# Fitting a minibinder to a bacterial methyltransferase domain

The starting design is a 92-residue minibinder that lays its third and fourth helices, and the loop between them, against a bacterial methyltransferase type 12 domain-containing protein.

Target sequence: MSAETAHREEVGGLWDAVGELQLSFLRVHGLTPGMKLLDMGCGSLRGGVRFVAFLDPDHYFGIDSNPALLDAGYDVEIAARGLQPRLPRANLLQDDTFAARRFGVTFDMAVAVSLFSHLPWNSIRRCLAEVALVLPPGASFFASYFESPAEPPAATTWIQEPGGITTWIDRDPFHYRPADLAACAGGLPWRFERIGDWGHPRAQRMARFVRLAD

Starting design: GEEEEEEEEERVEEILRGVDPARLRRIEELYREVEREAASGDDAALERAYAAFVRELMALSRLLARRGEEVLLFQLFTYWFRLMRRKAEEEQ

Backbone model:
Amino acid sequence: MSAETAHREEVGGLWDAVGELQLSFLRVHGLTPGMKLLDMGCGSLRGGVRFVAFLDPDHYFGIDSNPALLDAGYDVEIAARGLQPRLPRANLLQDDTFAARRFGVTFDMAVAVSLFSHLPWNSIRRCLAEVALVLPPGASFFASYFESPAEPPAATTWIQEPGGITTWIDRDPFHYRPADLAACAGGLPWRFERIGDWGHPRAQRMARFVRLAD
Amino acid sequence: GEEEEEEEEERVEEILRGVDPARLRRIEELYREVEREAASGDDAALERAYAAFVRELMALSRLLARRGEEVLLFQLFTYWFRLMRRKAEEEQ
């Protein structure tokens, strides 16, 4: 066991489990190998290595603002699995404006796991606007988030269970009510659906945004 | 929708009737360990319990696939989540 992977073996059970959960979730919701997938906020490719193995070659695309995470995902995780022939490096884009249109590709599905918990409301709205440009009507964008109680007024702070993480209305890590996410989609070609619990170990909830006709 | 989810749960339940009951009991025990550790505040213990539970579900999914039954990890998650909630309600 190399030093580069020893950390994953001790904590990597969770890393692997959450990665497998993401793939299984999307497959239940219609992901097939022939589809093109946009992974917004892909990080070091925890889900990405599984998506790359499942999807046809050149069908996985990832965006993250952190180039060190992208390099780790590609140079360590993809390489360790021999998956480079399936993933062109150009399909991993460093960008902090959600500009998936830069790929020049239309996607069949999009996902953002543990991204919205780092984004203020206006950034989520920009993300939704950008993803709408690259998904056709009927396609789904799935996004996980920390959920706060639905009743007004919106909680300033909330203690998430399990794990006891404090989340905030106005700073990272953010929480949102389902109504807040629905409002984020207002005036954009999206229909918000709350999926809810999807088995995340910290109980982040899942949202589905269904692309509407323009 | 909910109707499709109920139909899928029934399909999974039927398939699981052919699985060794000892394995199903072990998965249930692992689910309960996840619940205990989620309440404990010990993050490392929770992570280990969650990984063990998922590992068993993945092993079950692979076993079922070898028998020609496709049941994905998320479907097994959903099955146990619903089963264990029903059991908790009955114990009240």

Binder helix 3 runs past the target's G13, L14, A17 and E20 and meets a target loop at G199, P201 and R202. The binder's connecting loop lies beside target R27, while helix 4 covers target L21, S24, F25, V28 and W198. All structures and effects described here come from computation, not experiment.

Each candidate carries one or more swaps and is compared with the incumbent, the best design so far.

## The faces of helices 3 and 4

What does F77→Y do in binder helix 4? It is predicted to be strongly beneficial. The phenylalanine rests against target L21 and G199, whereas the tyrosine lies along D197, W198 and G199 and hydrogen-bonds to D197. Binder F81 also comes against that aspartate. The gain probably comes from keeping an aromatic ring while adding a hydroxyl that suits the carboxylate. This candidate becomes the incumbent.

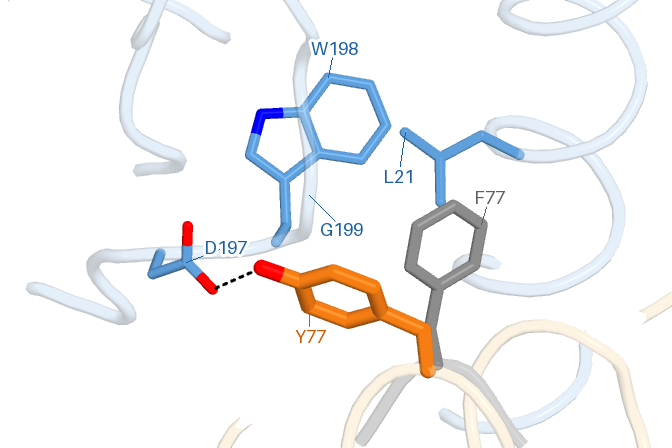
F77→Y beside target L21, D197, W198 and G199, with the old side chain gray, the new one orange and target residues blue. These views use one predicted model apiece and draw its polar contacts as dashes; the description keeps to bonds found in a majority of the models.

How do V54→F in helix 3 and F81→V in helix 4 fare together? The pair is computed to be favorable, and both swaps are carried forward. Binder F54 keeps the valine's contact with target A17, while V81 only grazes target D197. Binder M58 gains target A17 as Y50 loses it, and binder L73 trades target S24 for L21. The larger ring may fill space over the small alanine, but neither swap can be credited alone.

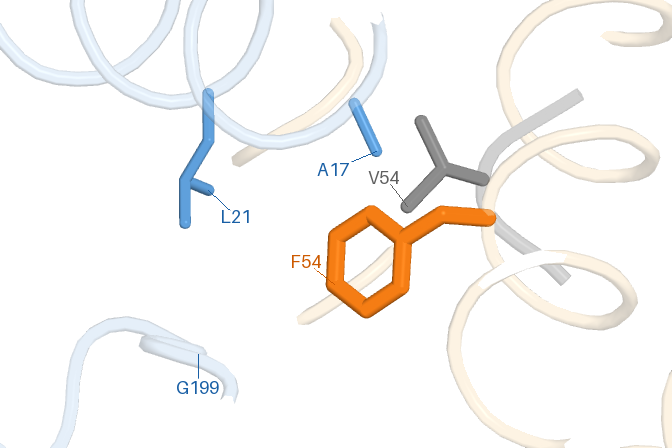
V54→F with target A17, L21 and G199.

What follows from F74→S in helix 4? The prediction is strongly deleterious. Serine keeps the contact and backbone hydrogen bond with target S24 but gives up F25, V28 and W198. Binder Y50 also loses its contact with target L14 and its hydrogen bond to G199. A small polar side chain apparently cannot replace a ring on this hydrophobic patch.

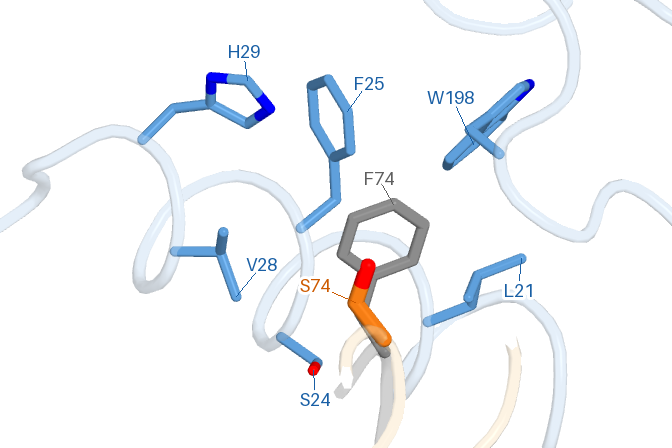
F74→S among target S24, F25, V28 and W198.

What about Y50→W in helix 3 with Q75→L in helix 4? This candidate is predicted to be neutral, so the incumbent stays. Tryptophan retains target P201 but lacks the tyrosine's contacts with L14 and G199, including the backbone hydrogen bond. Leucine meets target V28 as glutamine does. Elsewhere, binder F54 gains target G199 and binder L72 gains V28, while binder A38 leaves target P162. Gains and losses may cancel.

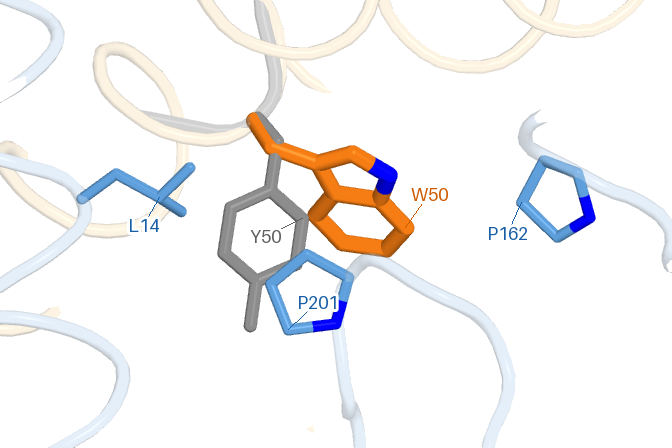
Y50→W near target L14, P162 and P201, with the old binder laid onto the new pose.

How does the design respond to E47→I in helix 3? The swap is computed to be highly unfavorable. The glutamate sits against target L14, but the isoleucine turns up at target L21, S24, F25 and W198 because the binder adopts a different pose. Helix 4 occupies that patch in the incumbent, so the added hydrophobic side chain may encourage a competing, poorer arrangement.

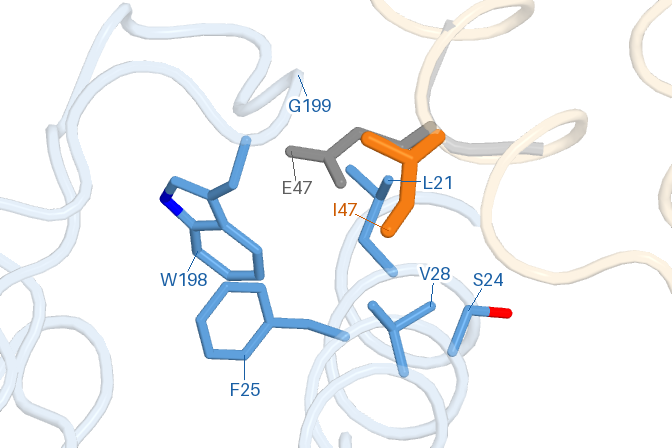
E47→I near target L21, S24, F25 and W198, with the old binder laid onto the new pose.

## The connecting loop and the length of helix 3

What happens with L72→S in the binder's loop? A large deleterious effect is predicted. Leucine lies against target R27, and with serine the binder can no longer be placed reliably, leaving no new contacts to interpret. Arginine has a nonpolar stem beneath its charged tip, which plausibly suits leucine better than serine.

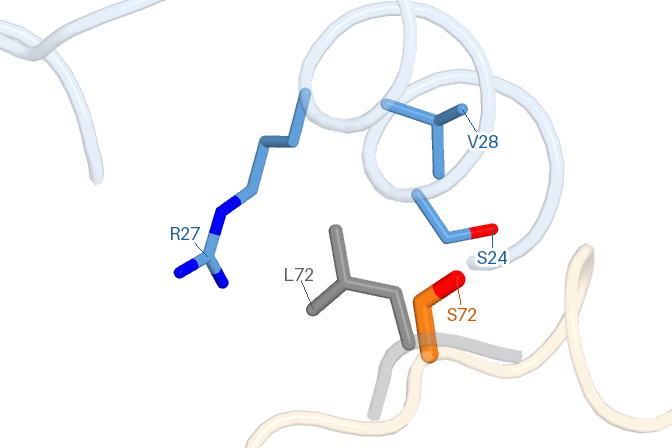
L72→S with target S24, R27 and V28.

Where do E47→Y and A51→M, a turn apart on helix 3, lead? Together they are computed to be very unfavorable. In the incumbent, E47 leans on target L14 and A51 just brushes it, but the candidate has no dependable pose. Two bulkier side chains might crowd the target helix, though their separate effects are unknown.

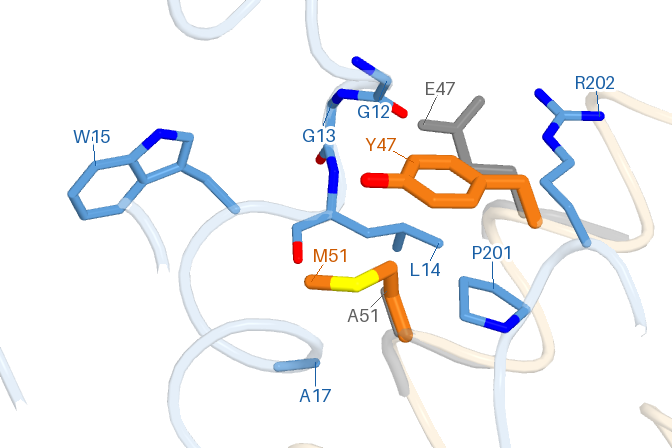
E47→Y and A51→M near target G13, L14, A17 and R202, with the candidate laid onto the earlier design's pose.

What comes of Y50→H with M58→V, both in helix 3? The combination is predicted to be strongly deleterious. Histidine preserves the hydrogen bond to the target's G199 backbone and the contact with P201, but loses the packing against L14 and G199. Methionine covers target A17 and E20, whereas valine scarcely reaches E20. This suggests that keeping the hydrogen bond is not enough when packing shrinks at both positions.

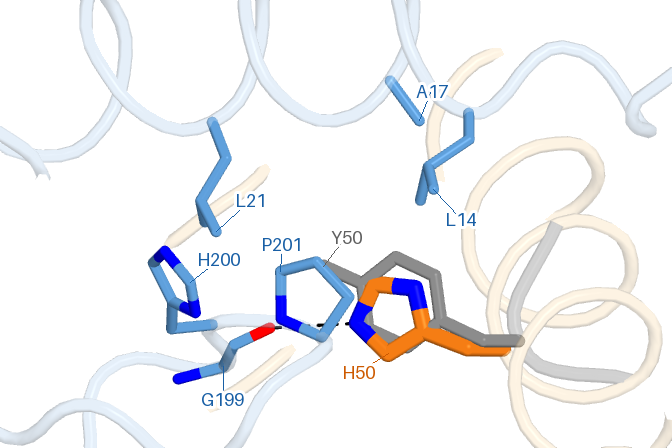
Y50→H among target L14, G199, H200 and P201.

And F54→T with M58→K, on the same helix? The computed result is highly unfavorable. The incumbent's F54 and M58 both cover target A17, with M58 also reaching E20, while the candidate's placement is uncertain. Lysine could in principle pair with that glutamate, but losing the nonpolar cover over the alanine may matter more.

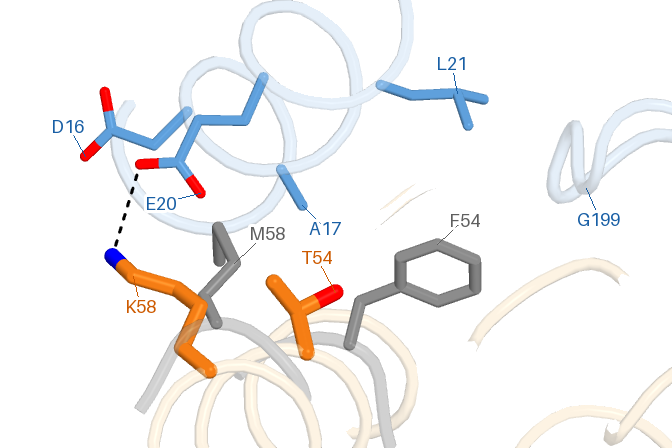
F54→T and M58→K with target D16, A17, E20 and L21.

## The edge beside the target's loops

What is the effect of E2→D in helix 1 with L46→W in helix 3? It is predicted to be beneficial, and both swaps enter the incumbent. Binder position 2 has no lasting target contact either way. At position 46, leucine meets target P162, while tryptophan spans P162 and P201 and hydrogen-bonds to the P201 backbone. Binder M58 also gains target D16. Aromatic rings stack well on prolines, and the indole NH can donate to a carbonyl, making W46 the likelier contributor, although it is not tested alone.

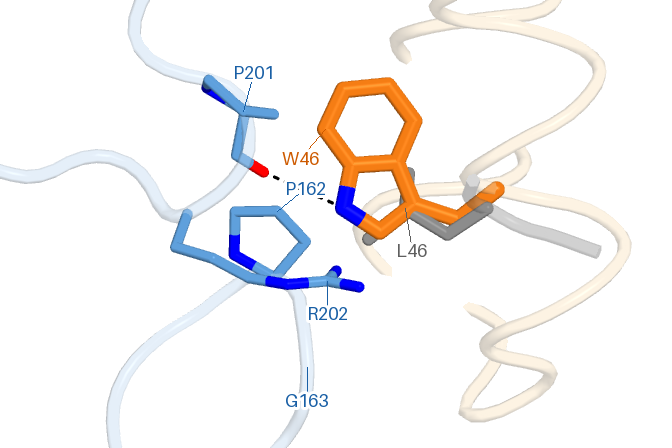
L46→W beside target P162, G163, P201 and R202.

How does A39→Q in helix 2 turn out? It is predicted to be neutral and is not kept. Neither side chain makes a persistent contact with the target, so the longer glutamine probably just faces solvent.

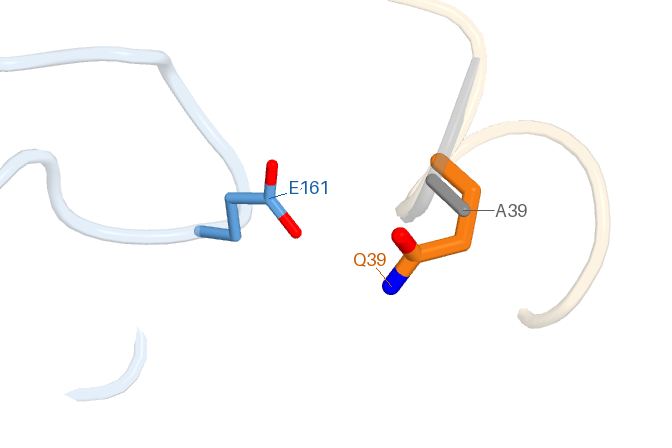
A39→Q with target E161.

What does reversing a charge with D43→K in helix 3 do? The computed outcome is essentially unchanged, and D43 stays. The aspartate forms a salt bridge with target R202, while lysine merely skims target G163. The contacts do not explain why losing the bridge costs so little, though water often weakens exposed ion pairs.

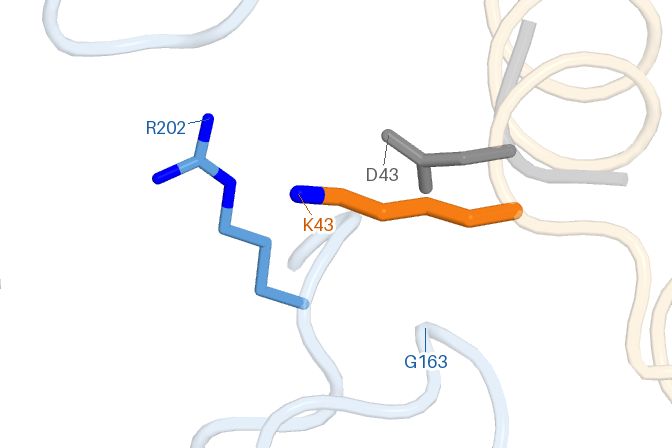
D43→K with target G163 and R202.

How does a candidate with W46→S in helix 3 and L72→D in the loop compare? It is computed to be strongly unfavorable. The swaps remove the ring lying over target P162 and P201 and the leucine beside target R27, and no trustworthy pose emerges. Aspartate might seem a partner for arginine, but any such attraction appears insufficient here. Either swap could be responsible.

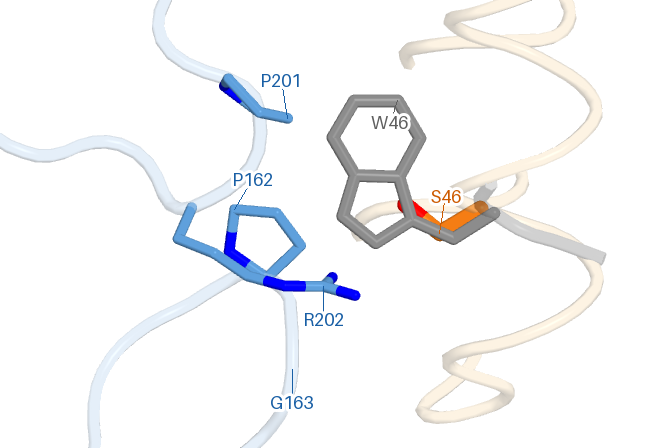
W46→S near target P162, G163, P201 and R202, with the candidate laid onto the earlier design's pose.

What does A39→S bring to helix 2? The prediction is neutral, so alanine remains. Serine makes only a glancing contact with target E161, where alanine has nothing steady. Like the glutamine result, this suggests a tolerant position on the fringe.

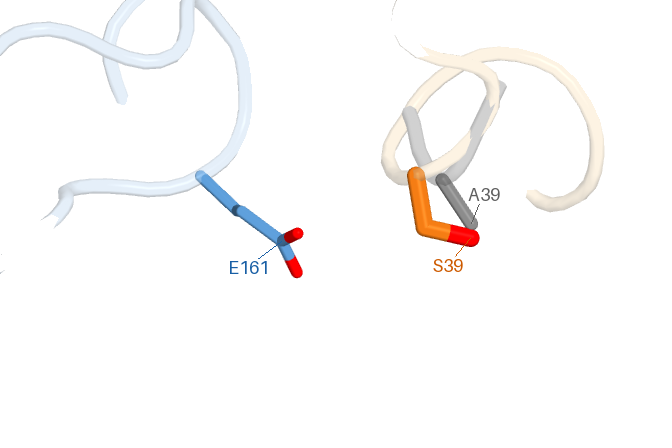
A39→S with target E161.

What results from D43→R in helix 3 with L72→A in the loop? The pair is predicted to be highly deleterious. Arginine replaces the salt bridge to target R202 with a nearby like charge, and alanine loses target R27, only brushing S24 and V28. Binder L73 regains a backbone hydrogen bond to target S24, but binder W46 loses its bond to P201 and binder M58 leaves D16. Repulsion may contribute, yet lysine is tolerated at position 43 and every candidate replacing L72 fares badly, which points toward the missing leucine.

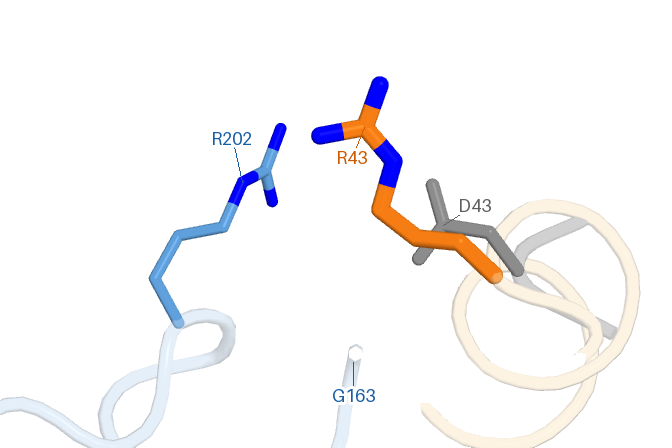
D43→R with target G163 and R202.

## The whole interface

The best design carries E2→D, L46→W, V54→F, F77→Y and F81→V. It is computed to be far more favorable than the start, and its interface is predicted with confidence.

Final design: GDEEEEEEEERVEEILRGVDPARLRRIEELYREVEREAASGDDAAWERAYAAFFRELMALSRLLARRGEEVLLFQLYTYWVRLMRRKAEEEQ

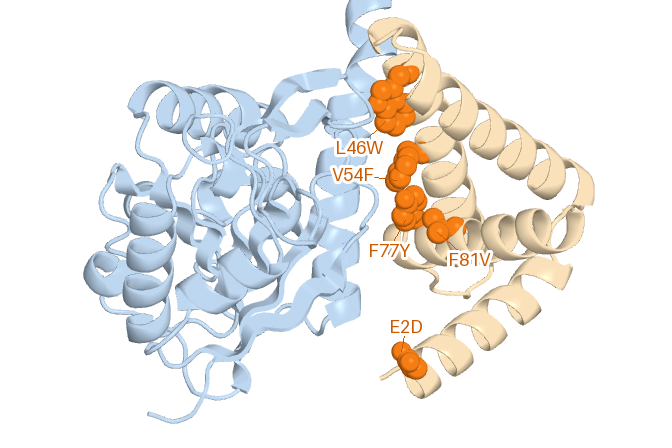
The final complex, with the target pale blue, the binder pale orange and side chains that differ from the start as orange spheres.

Against this target, the predictions favor an aromatic-rich face with well-placed hydrogen bonds. On binder helix 4, that means phenylalanine at 74 over target F25, V28 and W198, and tyrosine at 77 to bond with target D197. The binder's loop favors leucine at 72 beside target R27, and position 47 favors glutamate near target L14 and R202.

With less certainty, because those swaps come in pairs, helix 3 favors tryptophan at 46 across target P162 and P201, a large aromatic at 50 against P201, and bulky nonpolar residues at 54 and 58 over target A17. Binder position 39 tolerates glutamine or serine, and 43 tolerates lysine.

The predictions argue against small or polar replacements at binder positions 72 and 74, hydrophobic or bulky ones at 47, and combinations that thin the nonpolar face of helix 3, even when they offer a plausible charge pair.